A tryptophan, the only one in the chain, lay in a loop at the binding site of this target, a Streptomyces leucine rich repeat (LRR) protein. The rest of the site was mostly helical, mixing leucines and alanines with charged side chains. The binder was a helical minibinder of 69 residues.

Target sequence: MLRRVAARFPGLPAELAATLAQDDDEEVRILLACHHPLAPPQLLLDVFVTRPAHRPHLLTLPAFPRTGWAHLVGHPDTDVRALAAADPTLAEAPVEDPDESVCRAAAANPSLTPEALDALLADSRTAEGAAANPSLPVPRMHALLDRCLNDSAT

Starting binder sequence: MRRLLYAVLLNLFRADDDDADPVIVAYAMLRHFFGDNAAFDAEYEELAREAIARDPDLRRRVERFLRRR

Predicted starting complex, target first:
Amino acid sequence: MLRRVAARFPGLPAELAATLAQDDDEEVRILLACHHPLAPPQLLLDVFVTRPAHRPHLLTLPAFPRTGWAHLVGHPDTDVRALAAADPTLAEAPVEDPDESVCRAAAANPSLTPEALDALLADSRTAEGAAANPSLPVPRMHALLDRCLNDSAT
Amino acid sequence: MRRLLYAVLLNLFRADDDDADPVIVAYAMLRHFFGDNAAFDAEYEELAREAIARDPDLRRRVERFLRRR
Repeated sequence: MLRRVAARFPGLPAELAATLAQDDDEEVRILLACHHPLAPPQLLLDVFVTRPAHRPHLLTLPAFPRTGWAHLVGHPDTDVRALAAADPTLAEAPVEDPDESVCRAAAANPSLTPEALDALLADSRTAEGAAANPSLPVPRMHALLDRCLNDSAT
Repeated sequence: MRRLLYAVLLNLFRADDDDADPVIVAYAMLRHFFGDNAAFDAEYEELAREAIARDPDLRRRVERFLRRR
């Protein structure tokens, strides 16, 4: 089908991409989400929520939005909650979520303060997320690295 | 402990190299260390190859960074 071929073209003009994002054929919408740099953010979210098999691929896309999902922080699917937990616009990152992957994602939320990150680094459930957090100050990153390397050198 | 070590290494690499996309760097490093893991599918391998192809120095920079540590 020609529309499915067009949906895979990253050079497709934005007006046509917007039209294909509303196509009746779900496969056209999924192909557009996976391949087009101008795929609408709502489409990327919709495919993430409804198509678990595509989640790893979507997360590698440079265009995949990391904000606008805060309303999903209560979602029953743990992958969806983890996406929302890392949204920097979220008022409170759910660092105490019972699911380990969700609280790890919450600890990586860029809006967390360095003081909060110190506490999260001390907790084994959140330490990995806090270590990955872009707001962790570089001197703290070096100190943590040195501790990790000293522990492994025994 | 190994996961904590890799998390902070990726974070430092991202902080040191503003040109690299942190998601692509993290994915390439995971492929480097866990690429023989049968859990990765062909689509993940293709994405890792595309990330490395986008930045032809990426593998060398990652390997050099890891050797220093």

All structures and effects described here were model predictions, and none was tested by experiment. Each design made substitutions in the binder and was compared with the working design, the best one up to that point.

The first design changed Leu4 to Gln, Val8 to Arg and Glu43 to Asp. In helix 1, Leu4 had rested against target Ala127, Leu144 and Cys148, and Val8 against target Met141, Leu144 and Leu145, while Glu43 in helix 3 only grazed target His57. Predicted binding was reduced, and the starting binder remained the working design. The variant could not be placed reliably on the target. Polar and charged groups probably suited this hydrophobic patch poorly, though no substitution was tested alone.

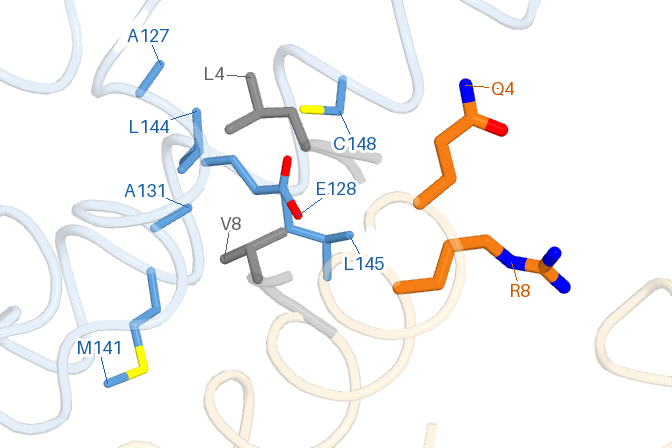
Leu4 to Gln and Val8 to Arg are laid onto the earlier pose near target Met141, Leu144 and Cys148, with old side chains gray, new ones orange and target residues blue. Throughout, dashed lines are the polar contacts of just the one model drawn; the discussion ignores those that don't recur across predictions.

Next came Arg3 to Leu, Asn11 to Met and Tyr44 to Trp. Arg3 had formed a salt bridge with target Glu128, Asn11 had hydrogen bonded to the backbone of target Ala131 and Asn133, and Tyr44 had brushed target Pro56. The set reduced predicted binding and was dropped. Again no dependable pose emerged. Methionine cannot reproduce an amide's hydrogen bonds, nor leucine a salt bridge, so either loss could have contributed.

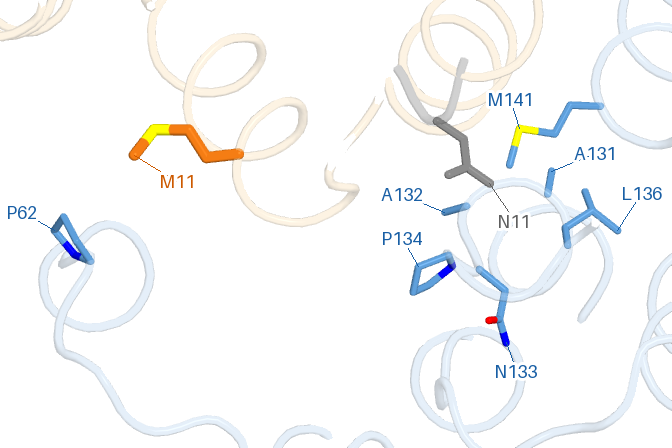
Asn11 to Met is laid onto the earlier pose beside target Ala131, Ala132 and Asn133.

The third design changed Val23 to Glu and Ala26 to Arg, at helix 2 positions without lasting target contact. Predicted binding improved, and this became the working design. Glu23 stayed clear of the target, and Arg26 only skimmed target Leu61 and Pro62. The pose shifted, however, bringing binder Phe33 against target Ala105 and binder Phe34 against target Phe48 and Leu59. The gain may have come from this added hydrophobic contact.

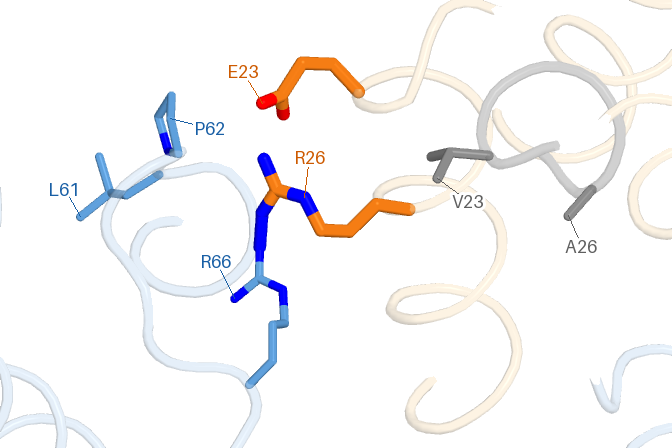
Ala26 to Arg and Val23 to Glu are shown with target Leu61, Pro62 and Arg66, the old binder laid onto the new pose.

Asp16 to Met altered a helix 1 residue that had lightly touched target Val138. Predicted binding was essentially unchanged, so Asp16 stayed. The methionine found no stable partner, and binder Phe34 lost touch with target Phe48. The position seemed too peripheral for a hydrophobic side chain to help.

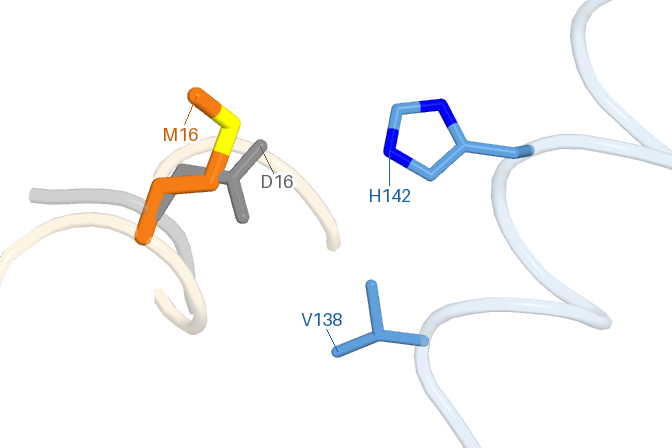
Asp16 to Met is shown near target Val138 and His142.

In helix 2, the fifth design combined Leu30 to Ala, His32 to Asn and Phe33 to Ile. Leu30 had grazed target Leu59, His32 had leaned on target Arg104 and Glu128, and Phe33 on target Ala105. Predicted binding improved greatly, and all three were carried forward. Ile33 settled among target Asp79, Ala82 and Leu83, and its backbone hydrogen bonded to target Ser101. Asn32 made a backbone hydrogen bond to target Arg104, while Ala30 still grazed target Leu59. Binder Phe34 also gained target Arg55 and Pro56. Together, the smaller side chains probably let the helix sit closer.

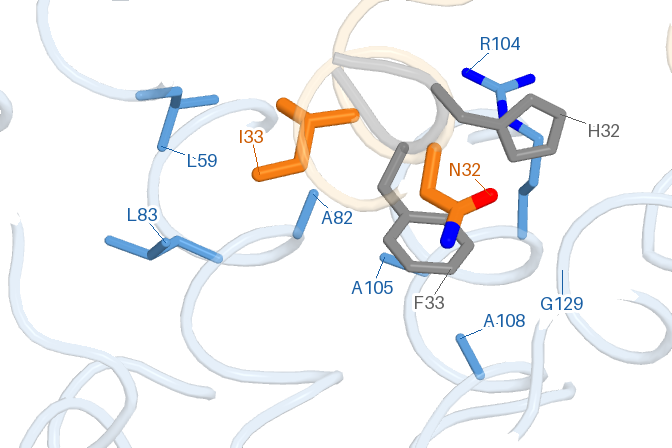
Phe33 to Ile and His32 to Asn are shown among target Ala82, Leu83, Arg104 and Ala105.

Val8 to Phe was then paired with Leu9 to Arg. Val8 had fitted among target Met141, Leu144 and Leu145, and Leu9 had met target Leu145. This time predicted binding was sharply reduced, and the pair was discarded. No reliable pose was found. Both larger replacements for Val8 had accompanied poorer results, suggesting limited room, although the charge of Arg9 beside a leucine could also have been responsible.

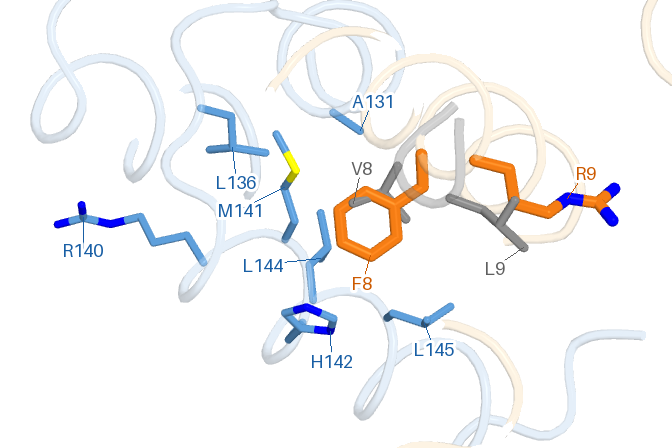
Val8 to Phe and Leu9 to Arg are shown beside target Met141, Leu144 and Leu145.

The seventh design changed Asn32 to His, restoring the original residue. Asn32 had touched target Arg104 and Ala105, with a backbone hydrogen bond to the former. The reversal reduced predicted binding, and Asn32 was retained. Histidine kept those interactions and added target Glu128, so the contacts did not explain the decline. The comparison did isolate a preference for asparagine in this setting, perhaps because it was smaller.

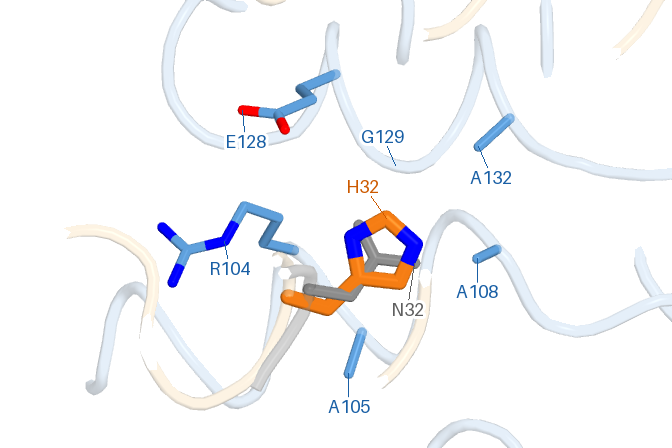
Asn32 to His is shown with target Arg104, Ala105 and Glu128.

Phe40 to Tyr added a hydroxyl to a helix 3 ring that had lain against target Pro56 and Thr60. Predicted binding was reduced, leaving the working design as it was. Tyr40 kept both contacts and hydrogen bonded to the backbone of target Pro56. Elsewhere, binder Asn32 lost target Ala105, and binder Arg3 paired with target Glu128 but approached the like charge of target Arg104. The new hydrogen bond may not have repaid the cost of taking a hydroxyl out of water.

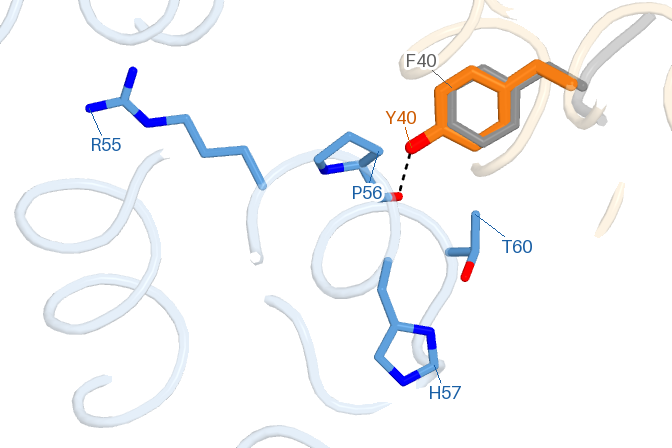
Phe40 to Tyr is shown next to target Pro56 and Thr60.

In helix 4, Phe65 to Ala removed a ring that had contacted target Leu149. The result was improved predicted binding, and Ala65 joined the working design. Alanine still reached target Leu149, and binder Arg68 gained a hydrogen bond to target Asn150. A methyl group apparently sufficed, and losing the ring may have let the helix approach more closely.

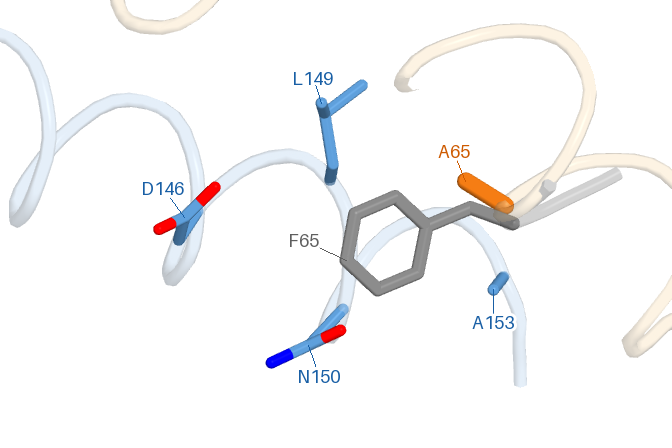
Phe65 to Ala is shown facing target Leu149 and Asn150.

The tenth design made Leu12 to Ile, Gly35 to Pro and Phe40 to Ile. Leu12 had contacted target Met141 and His142, Gly35 in a loop had skimmed target Arg104, and Phe40 had covered target Pro56 and Thr60. Predicted binding improved, and the trio was kept. Ile12 added target Leu145, Pro35 pressed against target Arg104, and Ile40 retained only target Pro56. Binder Ala30 closed in on target Leu59, while Leu4, Leu9 and Asn32 of the binder gave up some contact. A better fit at position 12 or a loop stiffened by proline could have helped, but their shares were unknown.

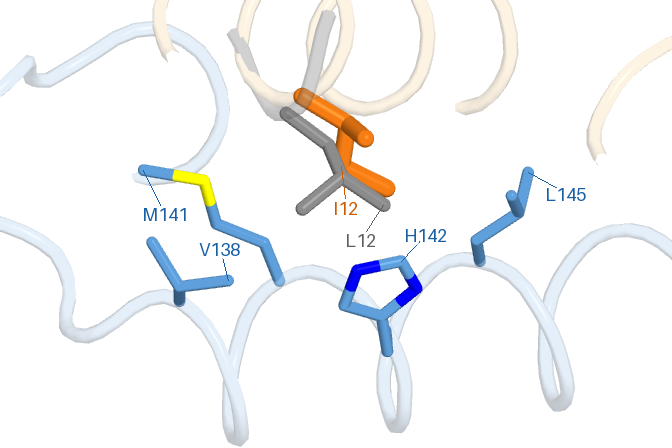
Leu12 to Ile is shown among target Met141, His142 and Leu145.

Met29 to Phe, Arg31 to Tyr and Phe34 to His followed. Met29 had touched target Leu59 and the tryptophan, Trp69, and Arg31 had formed a salt bridge with target Glu128. Phe34 had spanned target Phe48, Arg55, Pro56, Leu59 and Asp79. A large reduction in predicted binding ruled the set out. Phe29 traded target Trp69 for Phe64, Arg66 and Leu83, Tyr31 offered target Glu128 only a hydrogen bond, and His34 held only target Pro56. Binder Ile33 also lost its bond to target Ser101. Vacating the broad site of Phe34 and breaking the ion pair were both plausible causes.

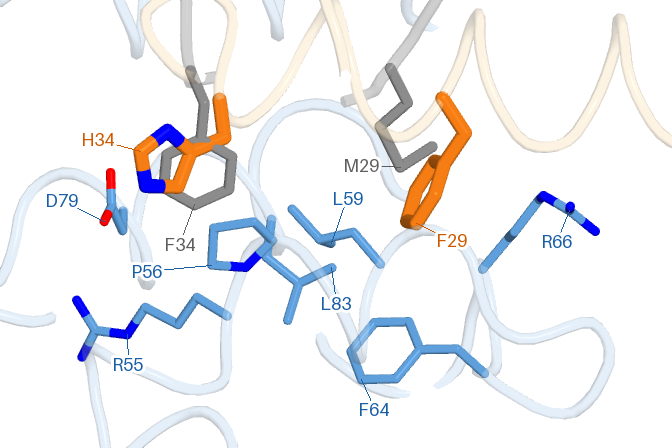
Phe34 to His and Met29 to Phe are shown with target Pro56, Leu59, Phe64 and Leu83.

The twelfth design introduced Arg3 to Phe, Val25 to Arg and Asn37 to Asp. Arg3 had rested on target Glu128, Val25 had lacked a regular partner, and Asn37 had brushed target Pro56. With these, predicted binding improved, and they entered the working design. Phe3 hardly reached target Glu128, Asp37 sat more firmly against target Pro56, and Arg25 extended to target Pro134, despite nearing the positive charge of target Arg66. The added contact with the prolines may have outweighed that repulsion.

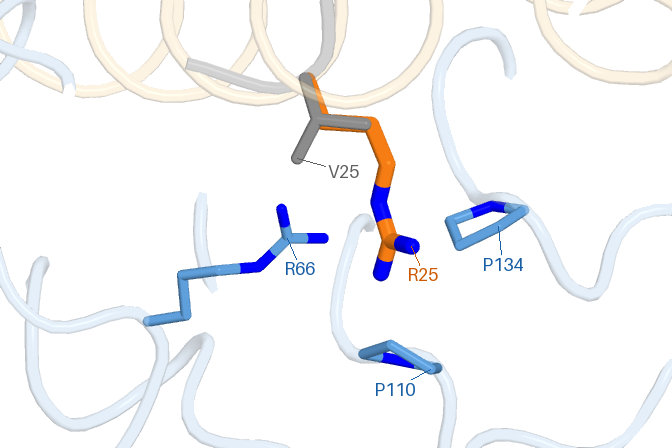
Val25 to Arg is shown with target Arg66, Pro110 and Pro134.

Leu9 to Met, Ile12 to Thr and Arg61 to Asn were tried together. Leu9 had by now only grazed target Leu145, whereas Ile12 had met target Met141, His142 and Leu145. Arg61 in helix 4 had lain along target Leu145, hydrogen bonded to target His142 and formed a salt bridge with target Asp146. Predicted binding was strongly reduced, and none was kept. Met9 remained marginal, Thr12 held only target Met141, and Asn61 made neither polar interaction. The shorter side chains at 12 and 61 probably left this target helix poorly covered.

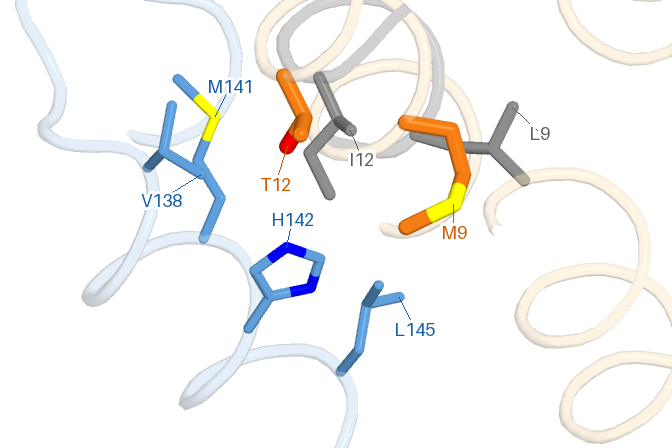
Ile12 to Thr and Leu9 to Met are shown beside target Met141, His142 and Leu145.

The fourteenth design changed Met29 to Leu and Arg69 to Val. Met29 had lain against target Leu59 and Trp69, and the binder's terminal Arg69 against target Ala153. Predicted binding stayed about the same, as did the working design. Leu29 preserved both contacts, while Val69 made none that lasted. Binder Arg68 took over target Ala153 but lost its bond to target Asn150, suggesting an adaptable chain end.

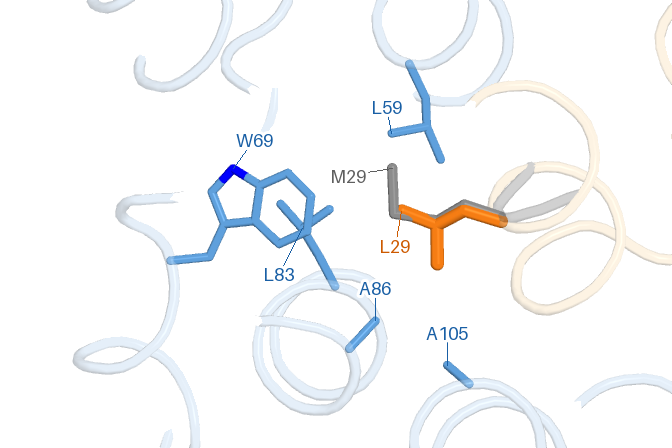
Met29 to Leu is shown near target Leu59 and Trp69.

Aromatic rings came in with Leu5 to Phe, Leu9 to Phe and Arg26 to Tyr. Leu5 had contacted target Cys148 and Leu149, and Leu9 had skimmed target Leu145. Arg26 had come to hydrogen bond to the backbone of target Thr60 and rest on target Pro62. Predicted binding was reduced, so the rings were not adopted. Both phenylalanines reached target Leu145, and Tyr26 touched target Trp69 and hydrogen bonded to target Arg66 and the backbone of target Leu59. However, binder Tyr27, Met29 and Arg61 lost target Thr60, Leu59 and Leu145, respectively. The rings may have displaced useful neighbors.

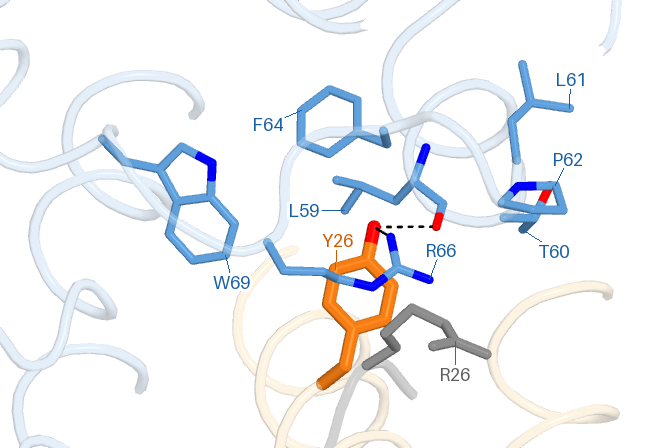
Arg26 to Tyr is shown among target Leu59, Thr60, Arg66 and Trp69.

The sixteenth design combined Ala7 to Gly, Asn11 to Ser and Arg26 to Leu. Ala7 had sat against target Ala131, Asn11 had bonded to the backbone of target Ala131 and Asn133, and Arg26 to that of target Thr60. These substitutions reduced predicted binding and were set aside. Gly7 and Leu26 made only glancing contact, and Ser11 kept the bond to target Ala131 but not Asn133. Lost backbone bonds were a likely cost, and glycine may also have loosened the helix.

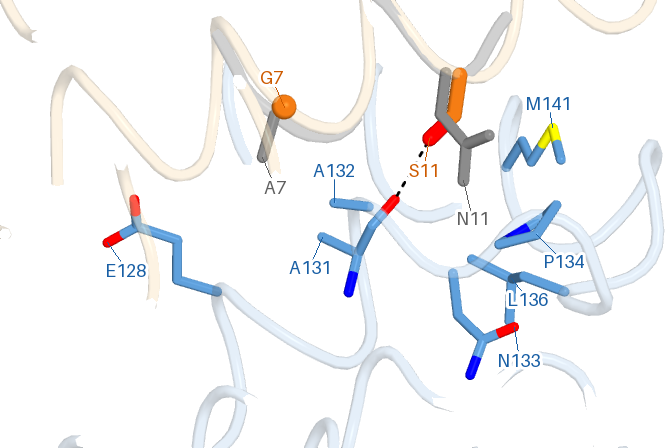
Asn11 to Ser and Ala7 to Gly are shown by target Ala131, Ala132 and Asn133.

Then came Met1 to Arg, Leu4 to Asn and Tyr27 to Glu. Met1 had touched target Asp151, Leu4 target Ala127 and Cys148, and Tyr27 target Thr60. Predicted binding was greatly reduced, and the working design stood. Arg1 moved to target Ser124, Ala127 and Arg147, Asn4 only brushed target Cys148, and Glu27 lost steady contact. Binder Phe3 gained contacts, but binder Ala7 and Val8 lost target Ala131 and Met141, respectively. As with glutamine earlier, an amide at position 4 may have unsettled helix 1, though it was not tested alone.

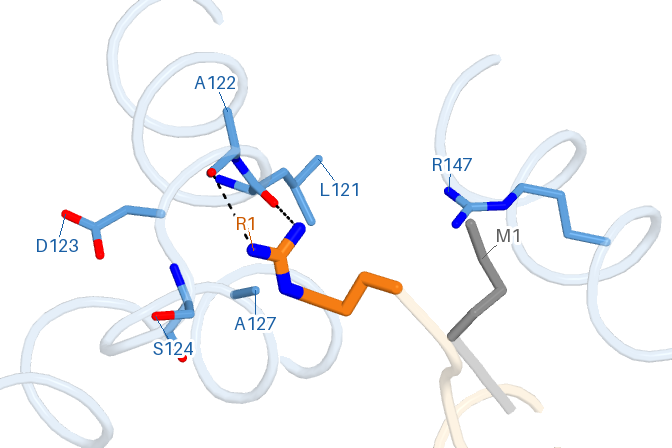
Met1 to Arg is shown near target Ser124, Ala127 and Arg147, the old binder laid onto the new pose.

The eighteenth design made Met29 to Leu by itself, where methionine had touched target Leu59 and Trp69. Predicted binding was effectively unchanged, and Met29 remained. Leucine met the same residues, so either aliphatic side chain seemed adequate.

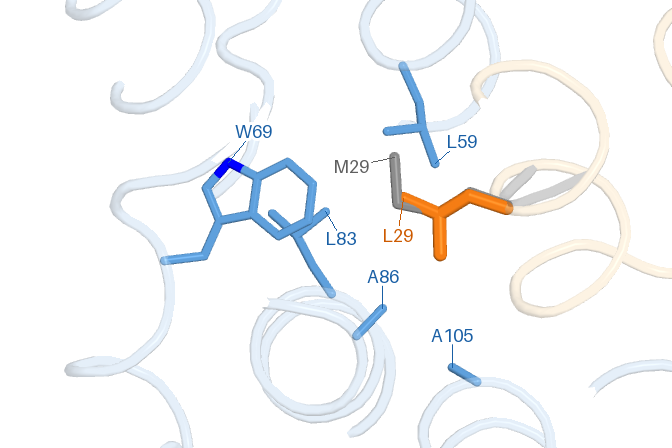
Met29 to Leu, made alone, is shown with target Leu59 and Trp69.

Leu4 to Tyr placed a ring where leucine had contacted target Ala127 and Cys148. No clear change in predicted binding followed, and Leu4 was retained. Tyr4 kept both partners and added target Glu128 and Ala131, but binder Leu5 lost target Cys148 and Leu149, and binder Ala7 lost target Ala131. Gains and losses apparently balanced.

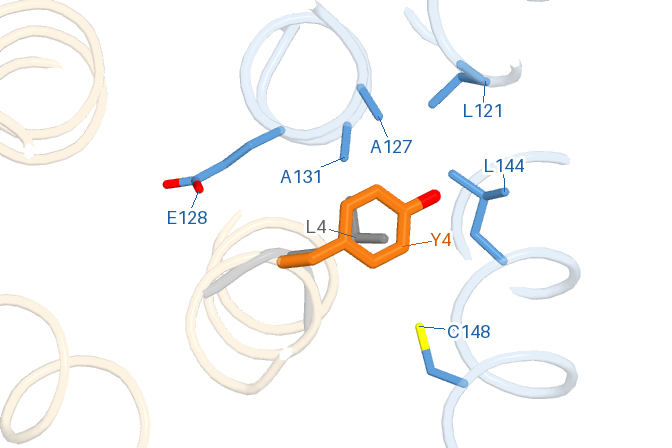
Leu4 to Tyr is shown among target Ala127, Glu128, Ala131 and Cys148.

The twelfth design was the best overall, with a confidently modelled interface and predicted binding far better than at the start.

Final binder sequence: MRFLLYAVLLNIFRADDDDADPEIRRYAMARNIFPDDAAIDAEYEELAREAIARDPDLRRRVERALRRR

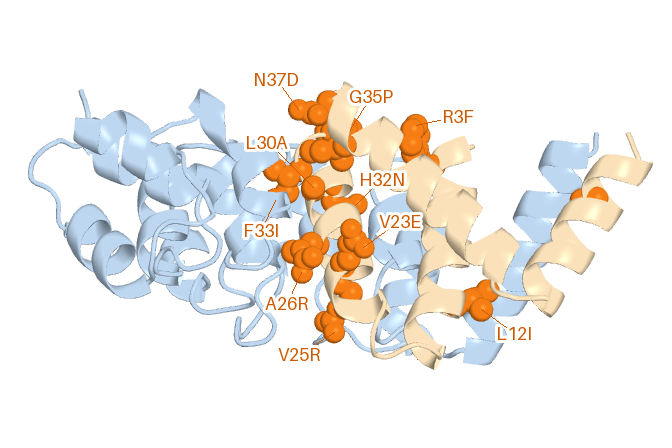
The final complex is shown with the target pale blue, the binder pale orange and side chains that differ from the start as orange spheres.

The predictions favored a binder that covered two largely hydrophobic regions, although many individual preferences were inferred from grouped substitutions. Along target Met141 to Leu149, they favored nonpolar side chains at binder positions 4 and 5, compact Val8 and Ile12, and a small Ala65. Around target Leu59, Trp69 and Leu83, they favored methionine or leucine at binder position 29, small Ala30 and Asn32, branched Ile33 and aromatic Phe34.

The favored polar anchors were binder Asn11 and Arg26, reaching the target backbone, and binder Arg31 and Arg61, pairing with target Glu128 and Asp146. The predictions argued against shortening these anchors, putting polar groups at binder positions 4, 8, 12 or 34, adding a hydroxyl to the ring at 40, or introducing bulk that gained contacts at a neighbor's expense.